Interviewer: The starting design is a 71-residue minibinder: MALRSFRVESPVHRDGRGREFKVLLVEYYTDKVVVIKRMVETGEYKVHTYPDPEEVRRRLRRYPGLRFIEV

Its target is a CULT domain-containing protein from Mycobacterium: MATSVPEAVGHHARFQCASCGEAAGWIWLASPADAVSATGRPALQALAELDILERPEGQAALVVDTFFVLTSHPLSGDRIELAAQAISDADASALYRLSHSYAPFHCSECVASYCGSHWVWREFDDDPFKGIEGHCPRGHFHVLAY

Computed backbone of the complex, before any changes:
């Protein structure tokens, strides 16, 4: 577990908003060894522990943290290496191609990422939990979370 | 730091789009409630945040069999 490094040092990257340079999202590829002292966020630590406790041996967790979603995705096999490479390259498009939910802040039509200040978004009431949908700064529609 | 934190024992439920999920954690903070669910088919965990505790209680009442264990 890196104690102070938020950058793409192997398994962690901060993705910039193309409009302002602020964080569009933060993505963390965790291994079992990383669960003990997750970042300083209690909800993220609890999420990491739940994922570790419930996932099959040999899986990693891809944690995606944005203004509208915090998720943890189990990864196994080839997807671990592909996600790690994409994180090392800070390549949101590569993550998006693996799954839209690995880089939900990314607009594939713009080939660019945006923060919550630059997505034009709204909540919609999806049972049992709210979803988020919106348009990027160039007007492309996306369902950002559900 | 949560004011109150609950582990949840949940049967498998379906959302309005037919996806199976379990509720795993509910934490109450001064200004929000955090709910963590696990999507059964994908193993994905999702963290939802609501400003109003009553909204969370209303949404969760739709899904019987949840057992809350304060931690």
């Amino acid at each position: 577990m890196a104690t102070s490094v938020p950058e793409a040092v192997g398994h962690h990257a901060r993705f910039q908003c193309a409009s302002c340079g602020e964080a569009a999202g933060w993505i963390w590829l965790a291994s079992p060894a990383d669960a003990v002292s997750a970042t300083g966020r209690p909800a993220l630590q609890a999420l990491a522990e739940l994922d570790i406790l419930e996932r099959p041996e040999g899986q990693a967790a891809l944690v995606v943290d944005t203004f509208f979603v915090l998720t943890s995705h189990p990864l196994s096999g080839d997807r671990i290496e592909l996600a790690a490479q994409a994180i090392s390259d800070a390549d949101a498009s590569a993550l998006y191609r693996l799954s839209h939910s690995y880089a939900p802040f990314h607009c594939s039509e713009c080939v660019a990422s945006y923060c919550g200040s630059h997505w034009v978004w709204r909540e919609f009431d999806d049972d049992p939990f709210k979803g988020i949908e919106g348009h990027c700064p160039r007007g492309h529609f996306h369902v950002l979370a559900y | 730091m949560a004011l109150r934190s609950f582990r949840v024992e949940s049967p498998v439920h379906r959302d309005g789009r037919g996806r199976e999920f379990k509720v795993l954690l509910v934490e109450y903070y001064t200004d929000k409630v955090v709910v963590i669910k696990r999507m059964v088919e994908t193993g994905e965990y999702k963290v939802h945040t609501y400003p109003d505790p009553e909204e969370v209680r209303r949404r969760l009442r739709r899904y019987p069999g949840l057992r809350f264990i304060e931690v």

How do they fit together?

Designer: Every structure and binding outcome here is predicted, not measured. The binder's fifth strand pairs with a target strand, through backbone hydrogen bonds from binder Y45 and V47 to target S72 and L70. Its sheet covers target L47 and L50, while its sheet and helix surround the target's D125–K130 loop.

Interviewer: Does K46F cost us any binding?

Designer: No, it gains predicted binding and is kept. On the fifth strand, phenylalanine still rests against target T71 but gives up lysine's contacts with target Y146, including a hydrogen bond. This spot may prefer a nonpolar side chain.

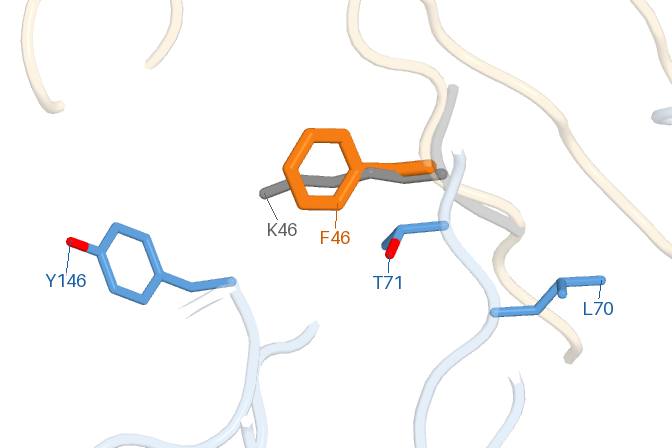
K46F, with the old side chain gray, the new one orange, and target L70, T71 and Y146 blue. In every panel, a dashed line is a polar contact in that particular model; the text follows the consensus of the predictions, so the two can differ.

Interviewer: With R19F, F21Y and E44H, does the binder hold on as well?

Designer: No, far less well in the prediction, which finds no reliable placement. The original strand residues met target Y146, P128 and H73, respectively, but the blame can't be divided.

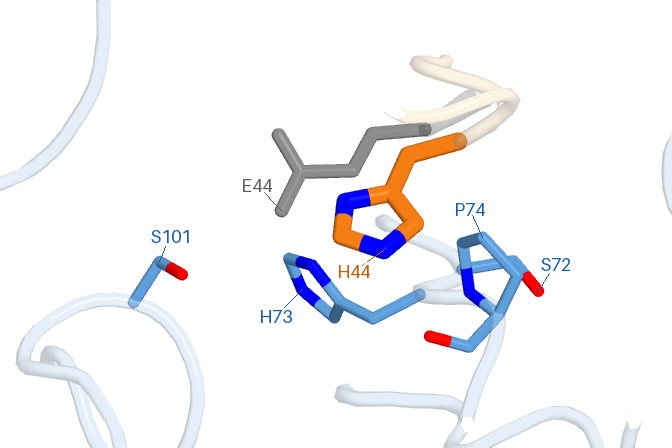
E44H, overlaid on the earlier pose, near target S72, H73 and P74.

Interviewer: Does R62L compromise recognition?

Designer: Yes, predicted recognition suffers. This helix arginine only grazes target D125 through P128, and leucine makes no lasting contact. Such light contact explains little, though the acidic loop may favor a polar neighbor.

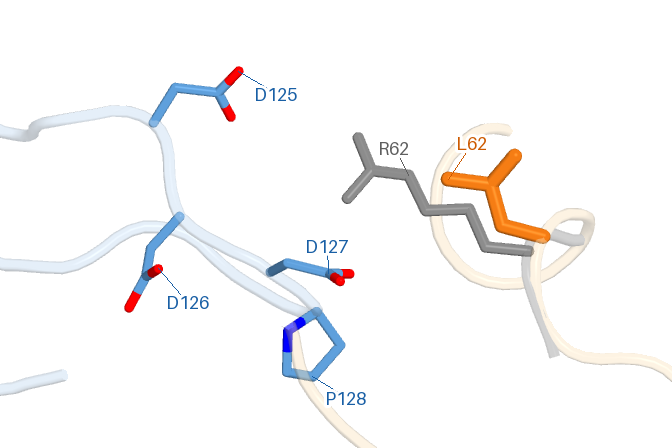
R62L beside target D125 through P128.

Interviewer: Is Y50F a downgrade from the best design so far?

Designer: No, it's computed as a lateral move, so tyrosine stays. Phenylalanine keeps the fifth strand's packing against target F129 and K130. The lost hydrogen bond from the hydroxyl to K130's backbone appears dispensable.

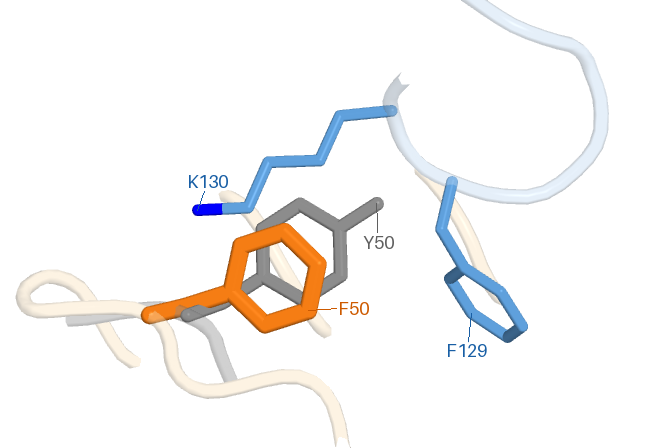
Y50F with target F129 and K130.

Interviewer: Does H48D reduce affinity?

Designer: Yes, predicted affinity falls sharply. Histidine on the fifth strand lies against target F129, which aspartate hardly reaches. A short, charged side chain probably covers that ring poorly.

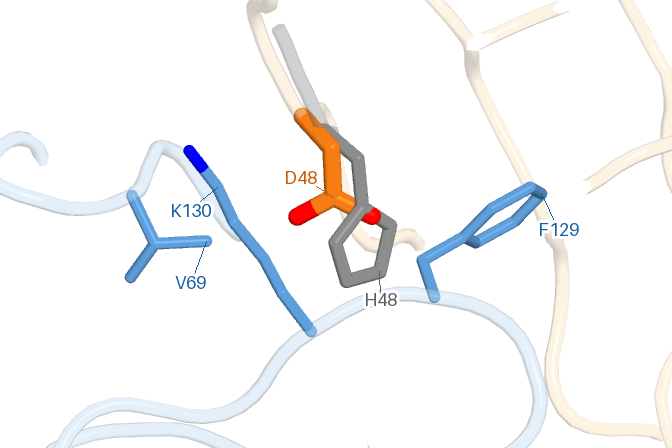
H48D with target V69, F129 and K130.

Interviewer: Is there a binding cost to R17L?

Designer: Yes, some modelled binding is lost. Leucine in this binder loop still touches target Y146 but cannot make arginine's salt bridge to target D126. A wholly nonpolar residue may be a poor match beside that acid.

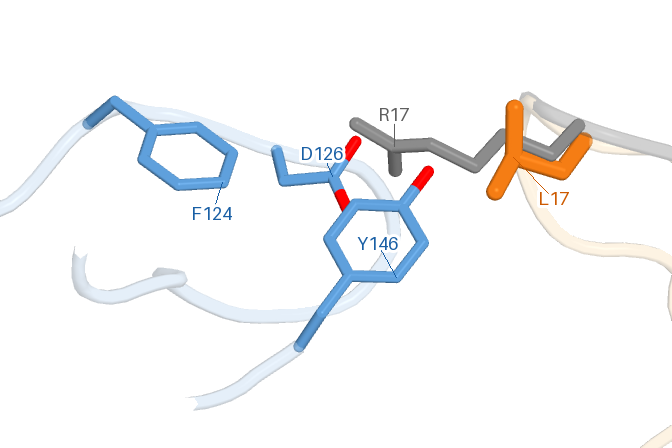
R17L with target F124, D126 and Y146.

Interviewer: Does a variant with Y45L, F46V and Y63L hold on as well as before?

Designer: Yes, and it's predicted to hold better, so all three carry forward. On the fifth strand, leucine preserves the backbone bond to target S72, and valine still meets target T71. Binder L63, in a loop, stays against target P128 but loses the hydrogen bond to D127. Meanwhile, binder G16 gains backbone bonds to target D126 and D127. Smaller side chains may let the binder settle differently, though no single edit earns the credit.

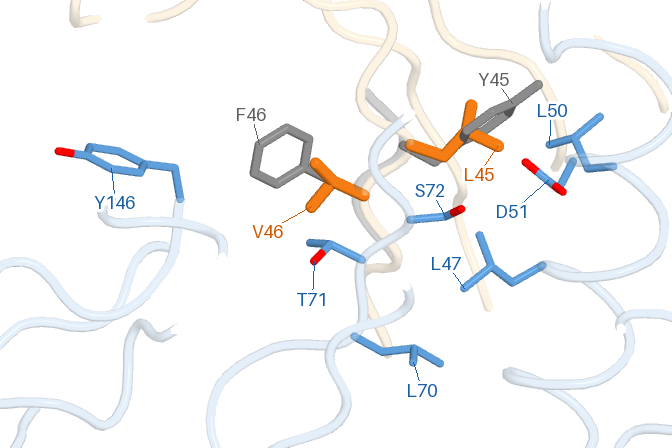
Y45L and F46V with target L47, D51, T71 and S72.

Interviewer: Do F21V, H48V and R59Y compromise recognition?

Designer: Yes, severely: no convincing complex is predicted. The binder's two rings had covered target F129, and its helix arginine had paired with target D125 and hydrogen-bonded to P128's backbone. Changing them together probably undoes the grip on that loop.

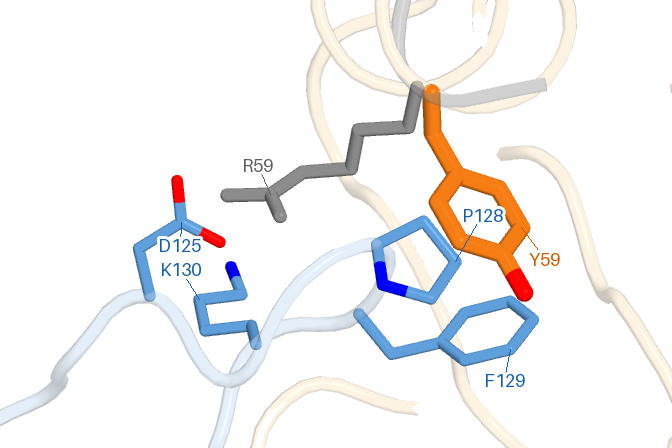
R59Y, overlaid on the earlier pose, near target D125, P128, F129 and K130.

Interviewer: Should we consider K37E a downgrade?

Designer: Yes, a large predicted downgrade, with the binder's position left uncertain. The fourth-strand lysine lies against target F129. Glutamate has less hydrocarbon to offer and may be repelled by the acidic loop.

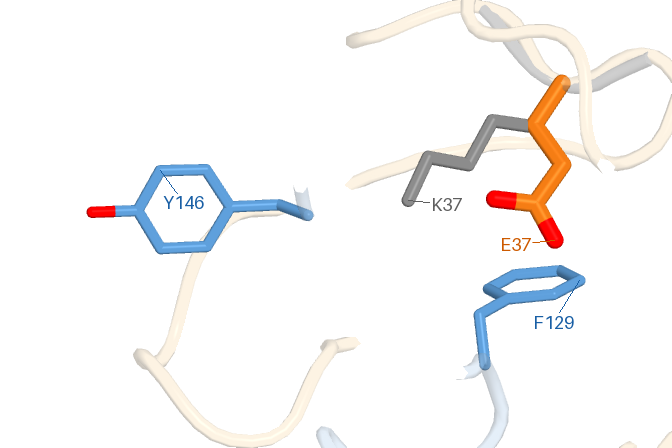
K37E, overlaid on the earlier pose, near target F129 and Y146.

Interviewer: Do R17Y, I36V and R62H lower affinity?

Designer: No, expected affinity is about the same, and they aren't adopted. Tyrosine keeps the packing against target F124, D126 and Y146 without a salt bridge. Valine, on the fourth strand, retains target L50 but loses A46 and L47. Histidine replaces the helix arginine's salt bridges with a hydrogen bond to target D127. Polarity without a full charge may suffice at binder positions 17 and 62.

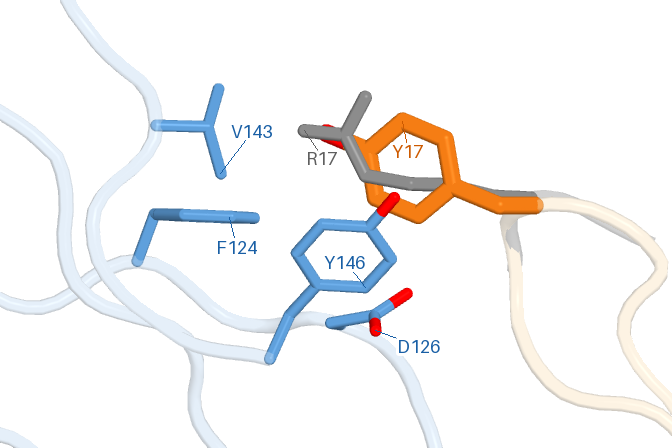
R17Y with target F124, D126 and Y146.

Interviewer: Do D15L, R17K and L45A cost us anything?

Designer: No, predicted binding holds, though the best design so far stays unchanged. Leucine on the second strand removes a negative charge near target D126 and touches F129. Lysine stays against target F124 and D126 without arginine's salt bridge. Alanine trades target L47 and D51 for I52, keeping the backbone bond to S72. Gains and losses may cancel.

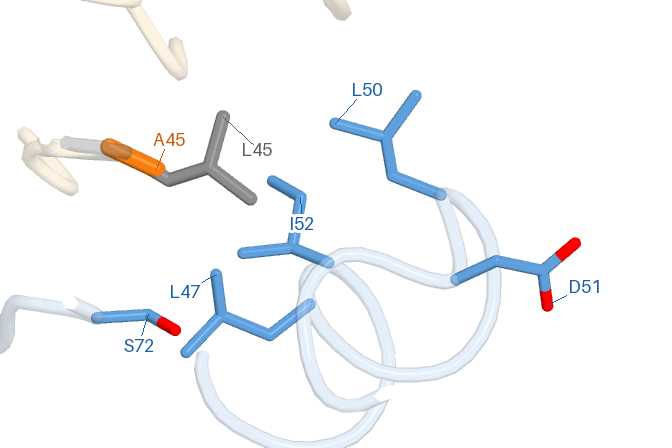
L45A with target L47, D51, I52 and S72.

Interviewer: Does the K32E variant hold on as well?

Designer: Yes, even better by the prediction, and the edit is kept. This fourth-strand glutamate rests on target P42, which lysine only brushed. Elsewhere, binder R17 switches its salt bridge from target D126 to E133. These contacts don't clearly explain why reversing the charge helps.

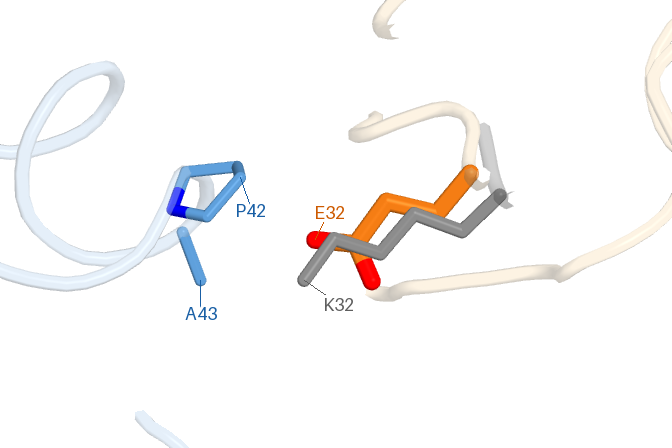
K32E with target P42 and A43.

Interviewer: Does L24V compromise recognition?

Designer: No, modelled recognition is essentially unaffected, and leucine stays. Valine on the third strand still reaches target L50 but no longer E54, suggesting the latter contact matters little.

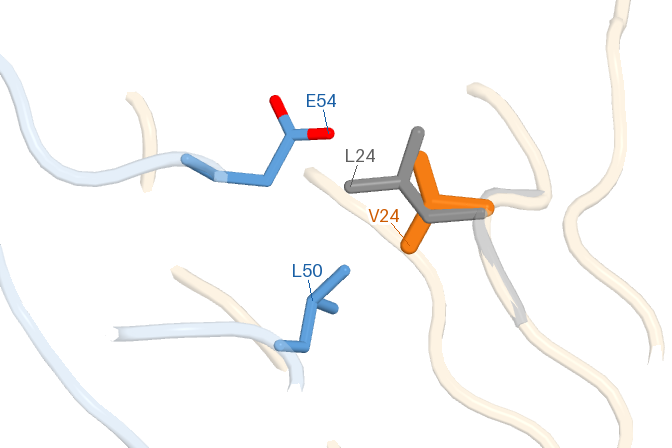
L24V with target L50 and E54.

Interviewer: Are L25A, E27R and L45Y together a downgrade?

Designer: Yes, a predicted downgrade. On the third strand, alanine loses hold of target A46, while arginine touches it and turns a like-charge encounter with target E49 into a salt bridge. Tyrosine keeps the strand pairing but loses target L47. Lost nonpolar packing may outweigh the better charge match.

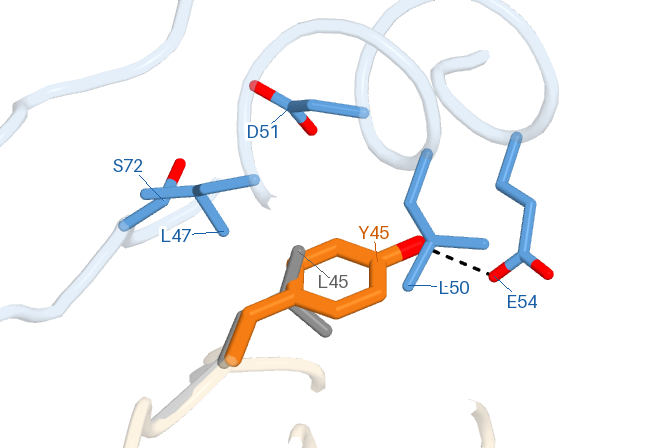
L45Y with target L47, L50 and S72.

Interviewer: Do I36W, R38W and H48F reduce affinity?

Designer: Yes, computed affinity drops steeply. Binder W36 shifts from target A46 and L50 toward A43 and L44. Binder W38 meets target L53 in place of a salt bridge to E54, and binder F48 leaves target F129 for neighbors including V69 and K130. The combined bulk seems to disturb the sheet's fit.

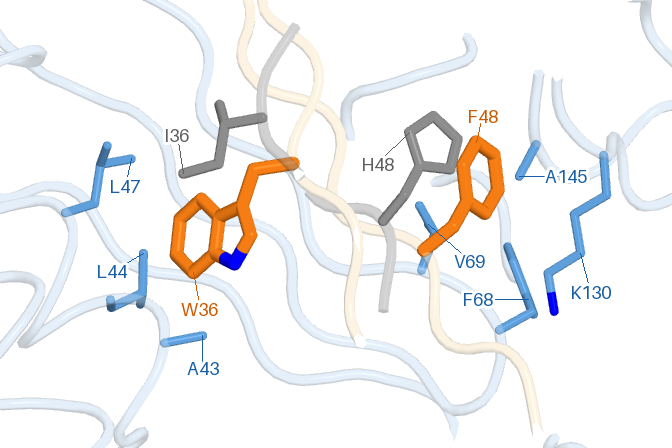
H48F and I36W with target A43, L44, L47, V69 and K130.

Interviewer: Do L24V, E27R and V46I cost any binding?

Designer: No, predicted binding holds level, so they aren't kept. Valine again retains target L50, arginine pairs with target E49, and isoleucine takes over the packing on target T71. The added salt bridge brings no evident net benefit in this combination.

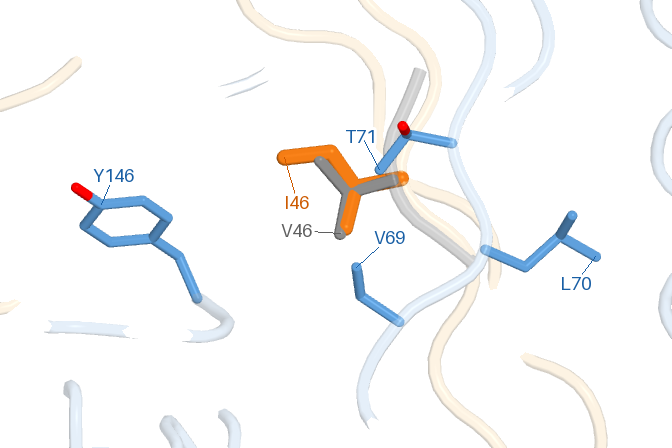
V46I with target V69, L70, T71 and Y146.

Interviewer: Which design is best overall?

Designer: The one carrying K32E, Y45L, K46V and Y63L, which is predicted to bind far better than the start: MALRSFRVESPVHRDGRGREFKVLLVEYYTDEVVVIKRMVETGELVVHTYPDPEEVRRRLRRLPGLRFIEV

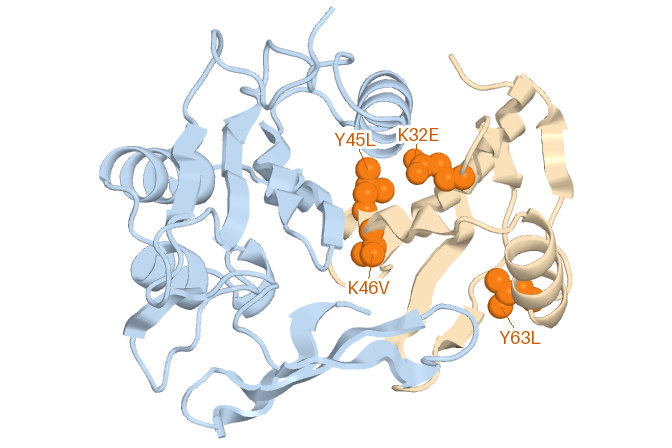
The final complex, with the target pale blue, the binder pale orange and side chains changed from the start as orange spheres.

Interviewer: What does this target want from a binder?

Designer: The predictions favor backbone pairing from binder positions 45 and 47 to target S72 and L70, with a nonpolar residue at binder 46 against target T71. Medium-sized aliphatic residues at binder 24, 25 and 36 suit the target's A46, L47 and L50 patch, and glutamate does better than lysine at binder 32.

Around target P128 and F129, they favor keeping binder F21, K37, H48 and R59, although F21 and R59 are changed only alongside other edits. Binder 17 and 62 do best with side chains that can hydrogen-bond near the loop's acids. The predictions argue against leucine at those two positions, acids at binder 37 or 48, and crowding the sheet with several large aromatics at once.